# Side-chain replacements in a minibinder against a bacterial VOC family protein

The target is a VOC family protein from bacteria, or possibly one domain of it.

Target sequence: MEARFGHVNLVARDWRALAAFYIRVFGCSLVPPERDYQGPELSAGTGVPEAALRGVHLRLPGLGSEGPTLEIYEYAQELDRPPSAANRHGFGHLAFAVPDVEAARSIVLGEGGEPVGDVVTLQTSDGRHVTWAYVTDPEGNILELQSWAPA

Starting binder sequence: MSKKAKDNKENLKVILLIMYESSEEYREKMKKGELTLEELRELVKDYAKNYADDLEGYNEKKFFEYVDSLSYDELMEIVKEVIKEADQ

Predicted structure:
Amino acid sequence: MEARFGHVNLVARDWRALAAFYIRVFGCSLVPPERDYQGPELSAGTGVPEAALRGVHLRLPGLGSEGPTLEIYEYAQELDRPPSAANRHGFGHLAFAVPDVEAARSIVLGEGGEPVGDVVTLQTSDGRHVTWAYVTDPEGNILELQSWAPA
Amino acid sequence: MSKKAKDNKENLKVILLIMYESSEEYREKMKKGELTLEELRELVKDYAKNYADDLEGYNEKKFFEYVDSLSYDELMEIVKEVIKEADQ
Repeated sequence: MEARFGHVNLVARDWRALAAFYIRVFGCSLVPPERDYQGPELSAGTGVPEAALRGVHLRLPGLGSEGPTLEIYEYAQELDRPPSAANRHGFGHLAFAVPDVEAARSIVLGEGGEPVGDVVTLQTSDGRHVTWAYVTDPEGNILELQSWAPA
Repeated sequence: MSKKAKDNKENLKVILLIMYESSEEYREKMKKGELTLEELRELVKDYAKNYADDLEGYNEKKFFEYVDSLSYDELMEIVKEVIKEADQ
């Protein structure tokens, strides 16, 4: 079987506001059209009774126009989630490489995100340095901001 | 042309600037002329819906009608204005 990575999905309380965050902060690109799905095939496929959803794909930055997307969907039928934690079972976080982690963290916090931990720098076994931090987007999904420096 | 038509051109320039500055993909395609009329119309409308709060005097129906009224040459003239101003 041959596979190619297609997208990561976020289920949002407010898909349009969340999409704007990723466009504004990380330079993601809207990929038309906006999605507006409902009907028995959607309900059967998702396992959600009477499923209805709206949303959009965003092209993730830095990988060209054929690169993977971030899919952001808002269901009419919502379920709450537990508070975010870096060590909670499930999909943990998305990572974005940025030129300056401290600056990027400040931008995220100014756009409605929250801190998870401190900014730290580690030296990897090949002598390079990685600076990274965990933050959340405005809906509590954990993001890793990272930058690399030579040895 | 009405006052809303003038306001619509300003809002179109704001949306095109957002596309140009926020998206590496659309920045490159705008510079190279690689977006069709249909693609430009669709992108502008979707970005405008996403950035409506940044648009002064915005009326969605009138804005979409304005965008659809432009020929490819007219729209690309505005795109080139935006690129020129952004790159200065």

All the structures and binding changes described here are computed predictions for each variant, not measurements.

1. If we make N50V, do we lose affinity? No, we are predicted to gain it. Asn50, in the binder's third helix, only grazes the target's Arg16, Ala19, Ala20, Ile23 and Leu30. Val50 settles against target Trp15, Ala20 and Leu30, a nonpolar patch that probably suits a small hydrocarbon better than an amide. Binder Ser22, Ser23 and Asp46 also gain packing, and binder Lys49 no longer holds its positive charge near target Arg16. N50V is carried forward.

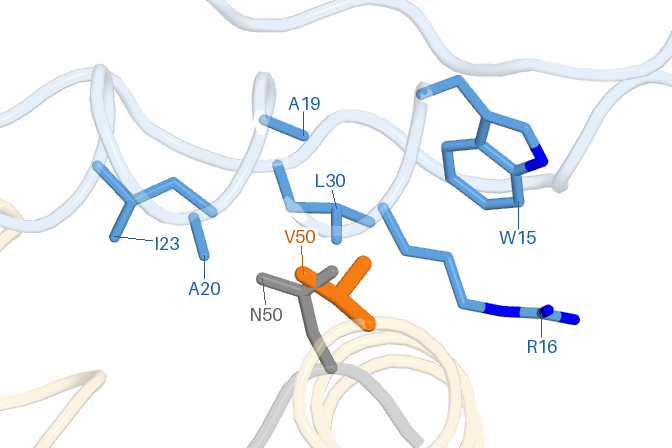
N50V, with the old side chain in gray, the new one in orange, and target residues including Trp15, Ala20 and Leu30 in blue. Throughout, dashed lines are the polar contacts of just the one model drawn; some don't hold up in repeat predictions, and the text doesn't count them.

2. Is this a worse binder after Y51F than the running best is? No, it is predicted to bind far better. The replacement removes the hydroxyl from the next residue along the third helix. Tyr51 rests on target Ala20, whereas Phe51 lies against Ala20, Ile23 and Arg24. A wholly nonpolar ring may sit more comfortably on this target helix, where even arginine offers a hydrocarbon stem. Y51F joins N50V in the running best.

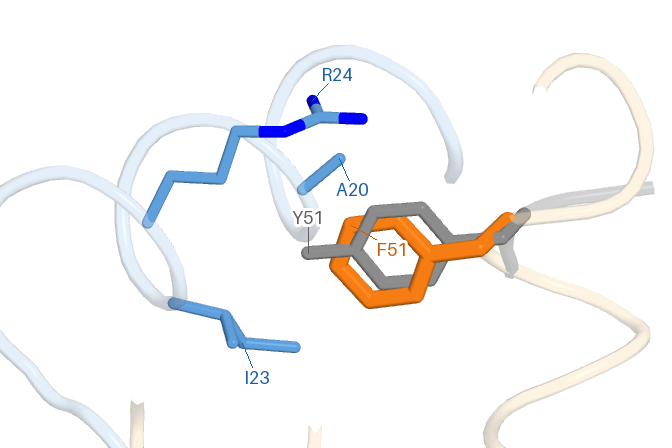
Y51F beside target Ala20, Ile23 and Arg24.

3. How does Y47G alter the way the binder recognises the target? Predicted recognition worsens sharply. Tyr47, in the binder's third helix, contacts target Ile23 and Leu30 and forms a hydrogen bond to the Leu30 backbone. Glycine has no side chain for either job and hardly reaches Leu30. Nearby, binder Leu43 shifts from target Pro32 to Leu30, and binder Val50 loses its hold on Leu30. Tyr47 stays.

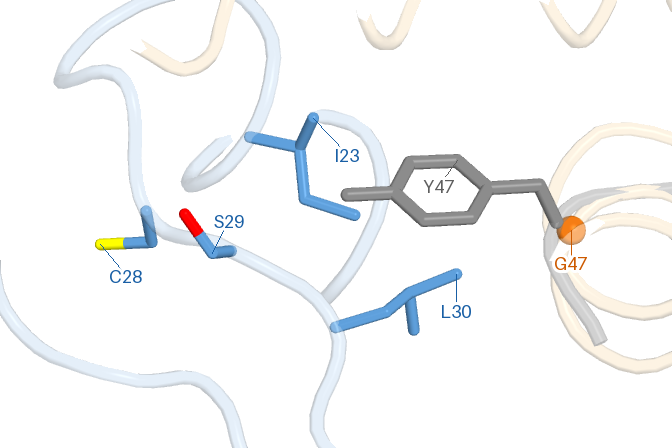
Y47G with target Ile23, Cys28, Ser29 and Leu30.

4. What, is the predicted binding consequence of Y47F? Decline, and a large one. Phenylalanine retains the ring of binder Tyr47 but lacks the hydroxyl that can bond to the backbone of target Leu30. This variant cannot be placed on the target with confidence, so its contacts are unknown, and blaming the missing bond is an inference. The running best is unchanged.

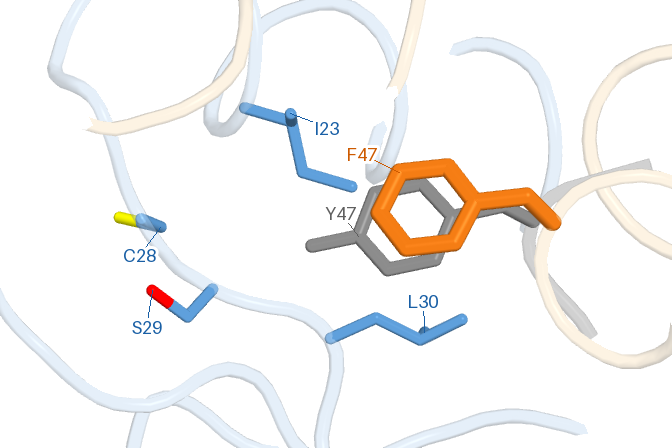
Y47F near target Ile23, Cys28, Ser29 and Leu30.

5. Say we engineer V50F into the binder: gain, loss, or no real change in binding? A predicted loss. Phe50 keeps valine's contacts with target Trp15, Ala19, Ala20 and Leu30 and adds Arg16, but its neighbours give up ground. Binder Asp46 leaves target Leu30, binder Tyr47 leaves target Ile23, and a backbone hydrogen bond between binder Lys49 and target Arg16 disappears. The bulky ring may wedge the surfaces apart. Val50 is kept.

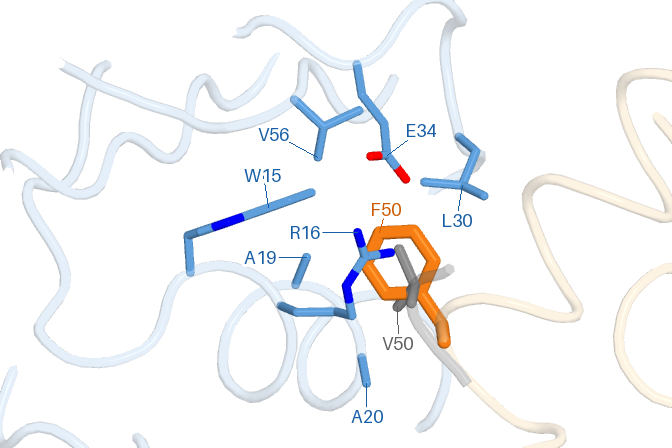
V50F among target residues including Trp15, Arg16, Ala19, Ala20 and Leu30.

6. What's the binding verdict on L43W? Unfavorable: much weaker predicted binding. Leu43, in the binder's third helix, leans on Pro32 in a target loop, while Trp43 finds no lasting contact. Binder Glu42 also loses Pro32, and binder Ser23 loses both its packing and its hydrogen bond with target Ser29. The broad indole seems a poor match for the space leucine fills. The replacement is dropped.

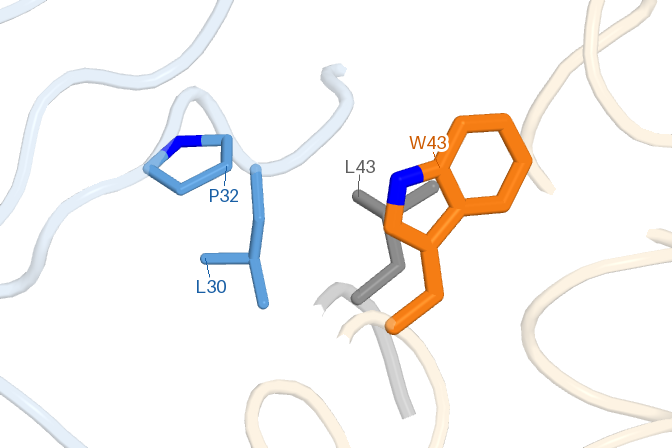
L43W beside target Leu30 and Pro32.

7. If we make L43M, do we lose affinity? Yes, predicted affinity falls steeply. Methionine is nonpolar and close to leucine in size, yet it too fails to stay on target Pro32, and binder Ser23 and Glu42 lose the same contacts as with tryptophan. Bulk alone therefore seems an incomplete explanation, and leucine's branched shape may matter. Leu43 remains.

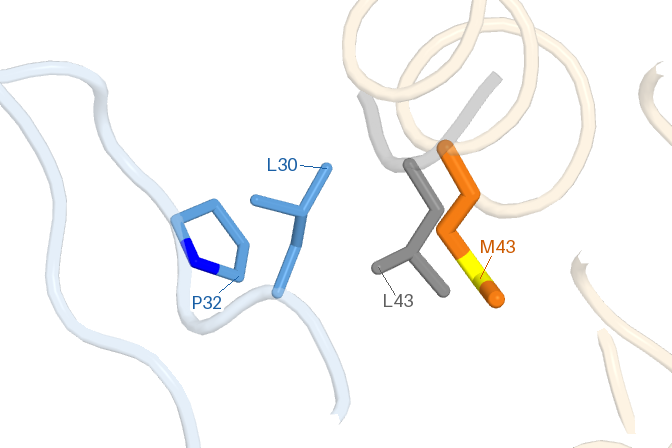
L43M beside target Leu30 and Pro32.

8. Is this a worse binder after E25K than the running best is? Yes, it is predicted to bind far worse. Glu25, in the binder's second helix, sits against target Ser65, which Lys25 only brushes. Packing also disappears between binder Ser23 and target Ser29, and between binder Asp46 and target Leu30. Nearby target Arg59 may make a positive charge unwelcome, although Glu25 shows no salt bridge to it. Glu25 is retained.

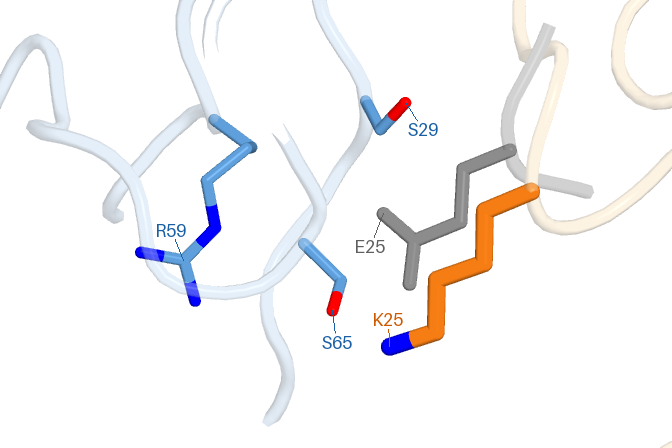
E25K with target Ser29, Arg59 and Ser65.

9. How does D46M alter the way the binder recognises the target? Predicted recognition improves. Asp46, in the binder's third helix, contacts only target Leu30, while Met46 stretches along Leu30, Pro32, Pro33 and Glu34. A flexible, uncharged chain plausibly covers this proline-rich loop better, and avoids placing a negative charge near Glu34. The gain comes despite lost packing between binder Ser23 and target Ser29. The running best now carries N50V/Y51F/D46M.

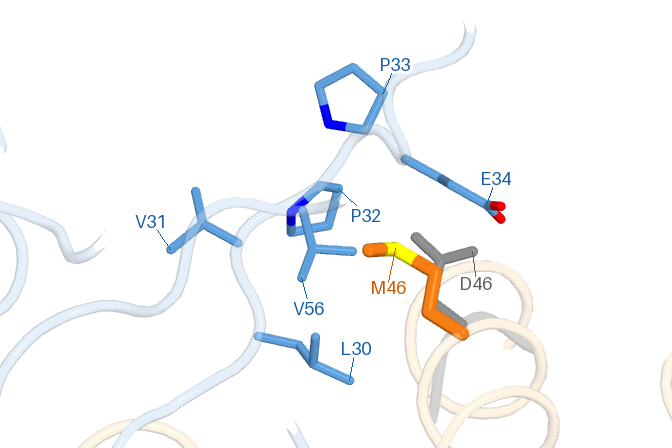
D46M alongside the target loop from Leu30 to Glu34, with target Val56.

10. Which word describes the predicted binding consequence of Y47F, now that Met46 is present? Decline, again a large one. Phe47 still touches target Leu30, but loses the hydrogen bond to its backbone and the contact with target Ile23. Binder Glu25 and Tyr26 also lose their packing against target Ser65 and Ser29, respectively. The same outcome in two backgrounds suggests that the hydroxyl helps position the wider interface. Tyr47 stays.

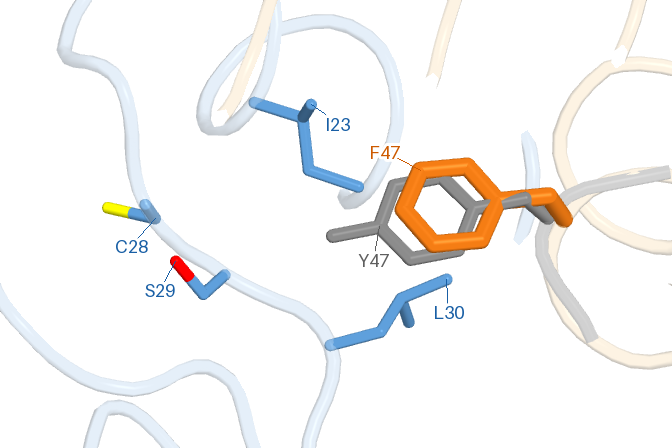
Y47F near target Ile23, Cys28, Ser29 and Leu30.

11. Say we engineer L43F into the binder: gain, loss, or no real change? A large predicted loss. Phe43 rests on target Pro32 just as Leu43 does, so the contacts do not explain the result. Taken with tryptophan and methionine, it suggests that this position needs a particular shape as well as a nonpolar surface. The running best keeps Leu43.

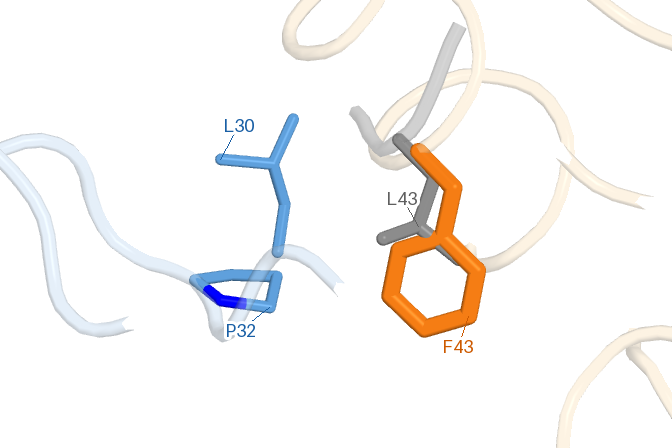
L43F beside target Leu30 and Pro32.

12. What's the binding verdict on Y26I? Unfavorable: weaker predicted binding. Tyr26, in the binder's second helix, lies against target Ser29 and forms a hydrogen bond to the backbone of target Leu30. Ile26 preserves the packing, but its hydrocarbon side chain cannot make that bond. The hydrogen bond from binder Ser23 to target Ser29 goes too, and these polar losses probably account for the decline. Tyr26 is kept.

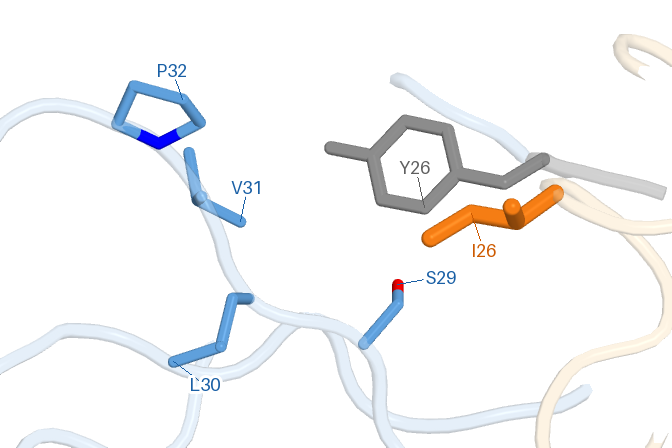
Y26I with target Ser29, Leu30, Val31 and Pro32.

13. If we make F51Y, do we lose affinity? Yes, predicted affinity falls. Here the restored tyrosine touches target Ala20, Ile23 and Arg24, as phenylalanine does, so the contacts alone cannot separate them. The result agrees with trial 2 and may reflect the cost of drawing a hydroxyl out of water without giving it a bonding partner. Phe51 remains.

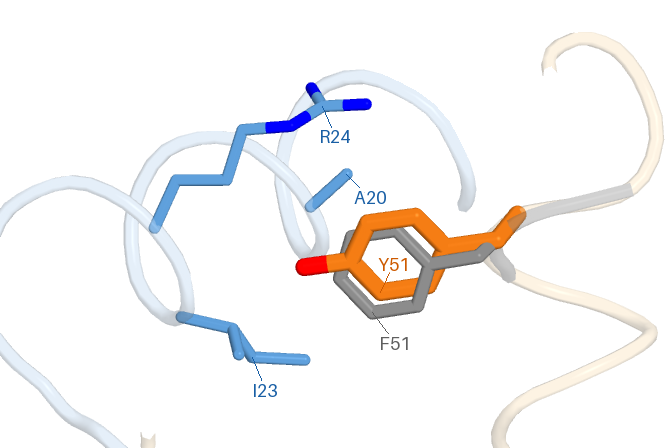
F51Y beside target Ala20, Ile23 and Arg24.

14. Is this a worse binder after F51V than the running best is? Yes, it is expected to bind far worse. Val51 has a backbone hydrogen bond with target Arg24, but gives up the ring's packing across Ala20, Ile23 and Arg24. Binder Ser23 also loses its hydrogen bond to target Ser29. Although nonpolar, valine is probably too short to cover this face of the target helix. The replacement is dropped.

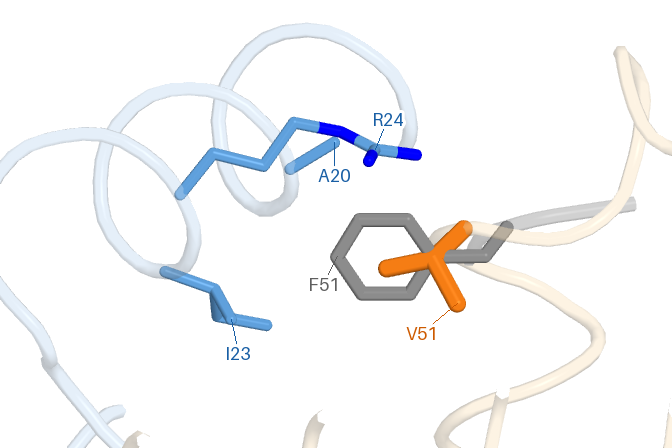
F51V beside target Ala20, Ile23 and Arg24.

15. How does I15A alter the way the binder recognises the target? Predicted recognition is essentially unchanged. Position 15 lies in the binder's first helix, and neither isoleucine nor alanine makes a persistent target contact, which likely explains the tolerance. A new contact between binder Lys49 and target Trp15 brings no evident benefit. The running best keeps Ile15.

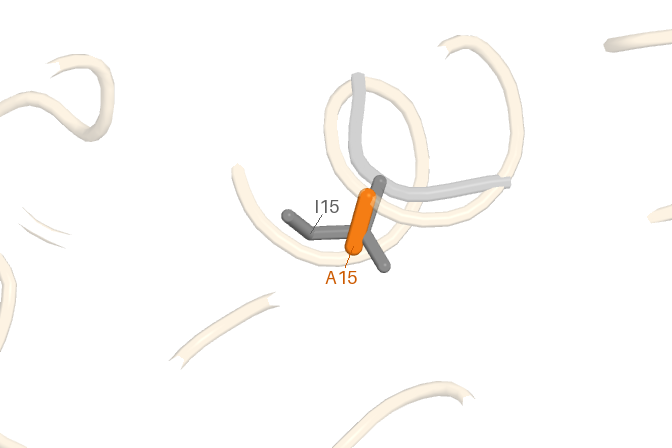
I15A, with no target residue close enough to be drawn.

16. What is the predicted binding consequence of V50P? None, or nearly so. Pro50 keeps target Ala19 and Ala20 but trades Trp15 and Leu30 for Arg16. Binder Lys49 exchanges its backbone hydrogen bond with Arg16 for packing that brings their positive charges close. Proline often strains a helix, but its compact, nonpolar ring may fit this patch about as well as valine. Val50 stays.

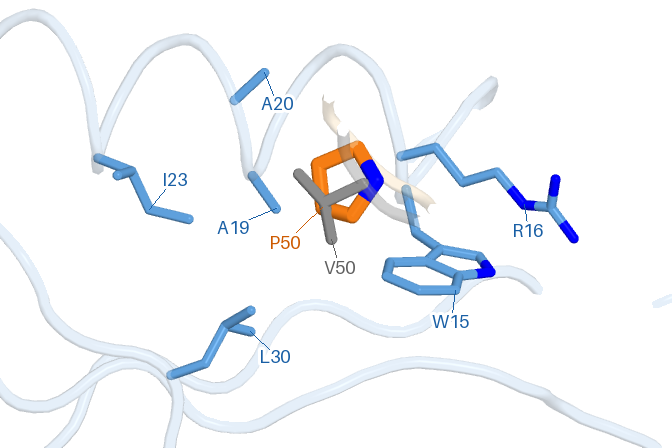
V50P among target Trp15, Arg16, Ala19, Ala20, Ile23 and Leu30.

17. Say we engineer S23H into the binder: gain, loss, or no real change? A predicted loss. Ser23, in the loop before the binder's second helix, forms a hydrogen bond with target Ser29. His23 instead presses against target Cys28 and Ser29, and the backbone hydrogen bond between binder Lys49 and target Arg16 disappears. The added packing apparently does not repay the lost bonds. Ser23 is retained.

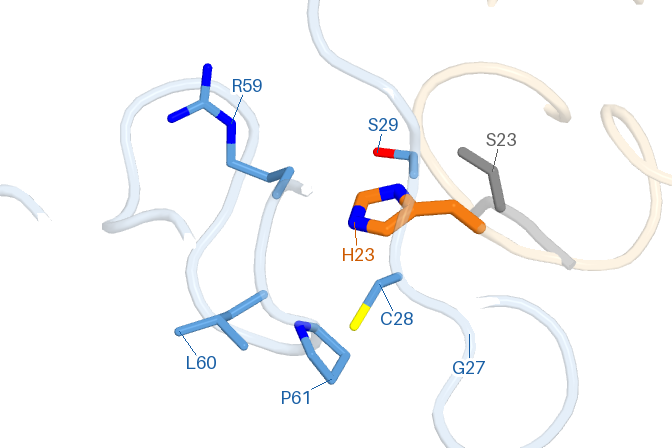
S23H near target residues including Gly27, Cys28, Ser29 and Arg59.

The best design in the series carries D46M/N50V/Y51F. It is predicted to bind far better than the starting design, and its interface is modelled with confidence.

Final binder sequence: MSKKAKDNKENLKVILLIMYESSEEYREKMKKGELTLEELRELVKMYAKVFADDLEGYNEKKFFEYVDSLSYDELMEIVKEVIKEADQ

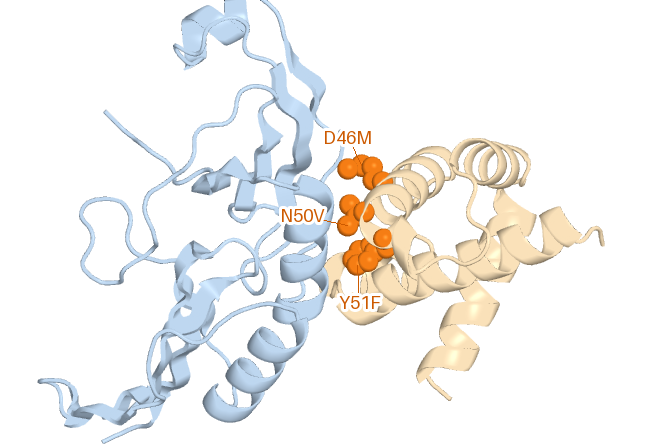
The whole final complex, with the target in pale blue, the binder in pale orange and the D46M/N50V/Y51F side chains as orange spheres.

For this target, the predictions favor nonpolar side chains of well-matched shape along the binder's third helix. Among those tried, they prefer leucine at 43 against target Pro32, methionine at 46 along the loop from Leu30 to Glu34, a compact residue such as valine or proline at 50 over Ala19 and Ala20, and phenylalanine at 51 across Ala20, Ile23 and Arg24.

They also favor polar anchors on the target loop: binder Tyr47 and Tyr26 bonding to the Leu30 backbone, and binder Ser23 bonding to Ser29. Glutamate is preferred to lysine at binder position 25, beside target Ser65. Salt bridges from binder Lys49 to target Glu34 and from binder Asp54 to target Arg24 appear in the final interface, as does packing of binder Glu42 on target Pro32, though no trial tests these directly.

In the binder, the predictions argue against removing the hydroxyl at 47, giving up the hydrogen bonds at 23 or 26, reversing the charge at 25, placing an aromatic ring at 43 or 50, using methionine at 43, and shortening Phe51 or adding a hydroxyl to it.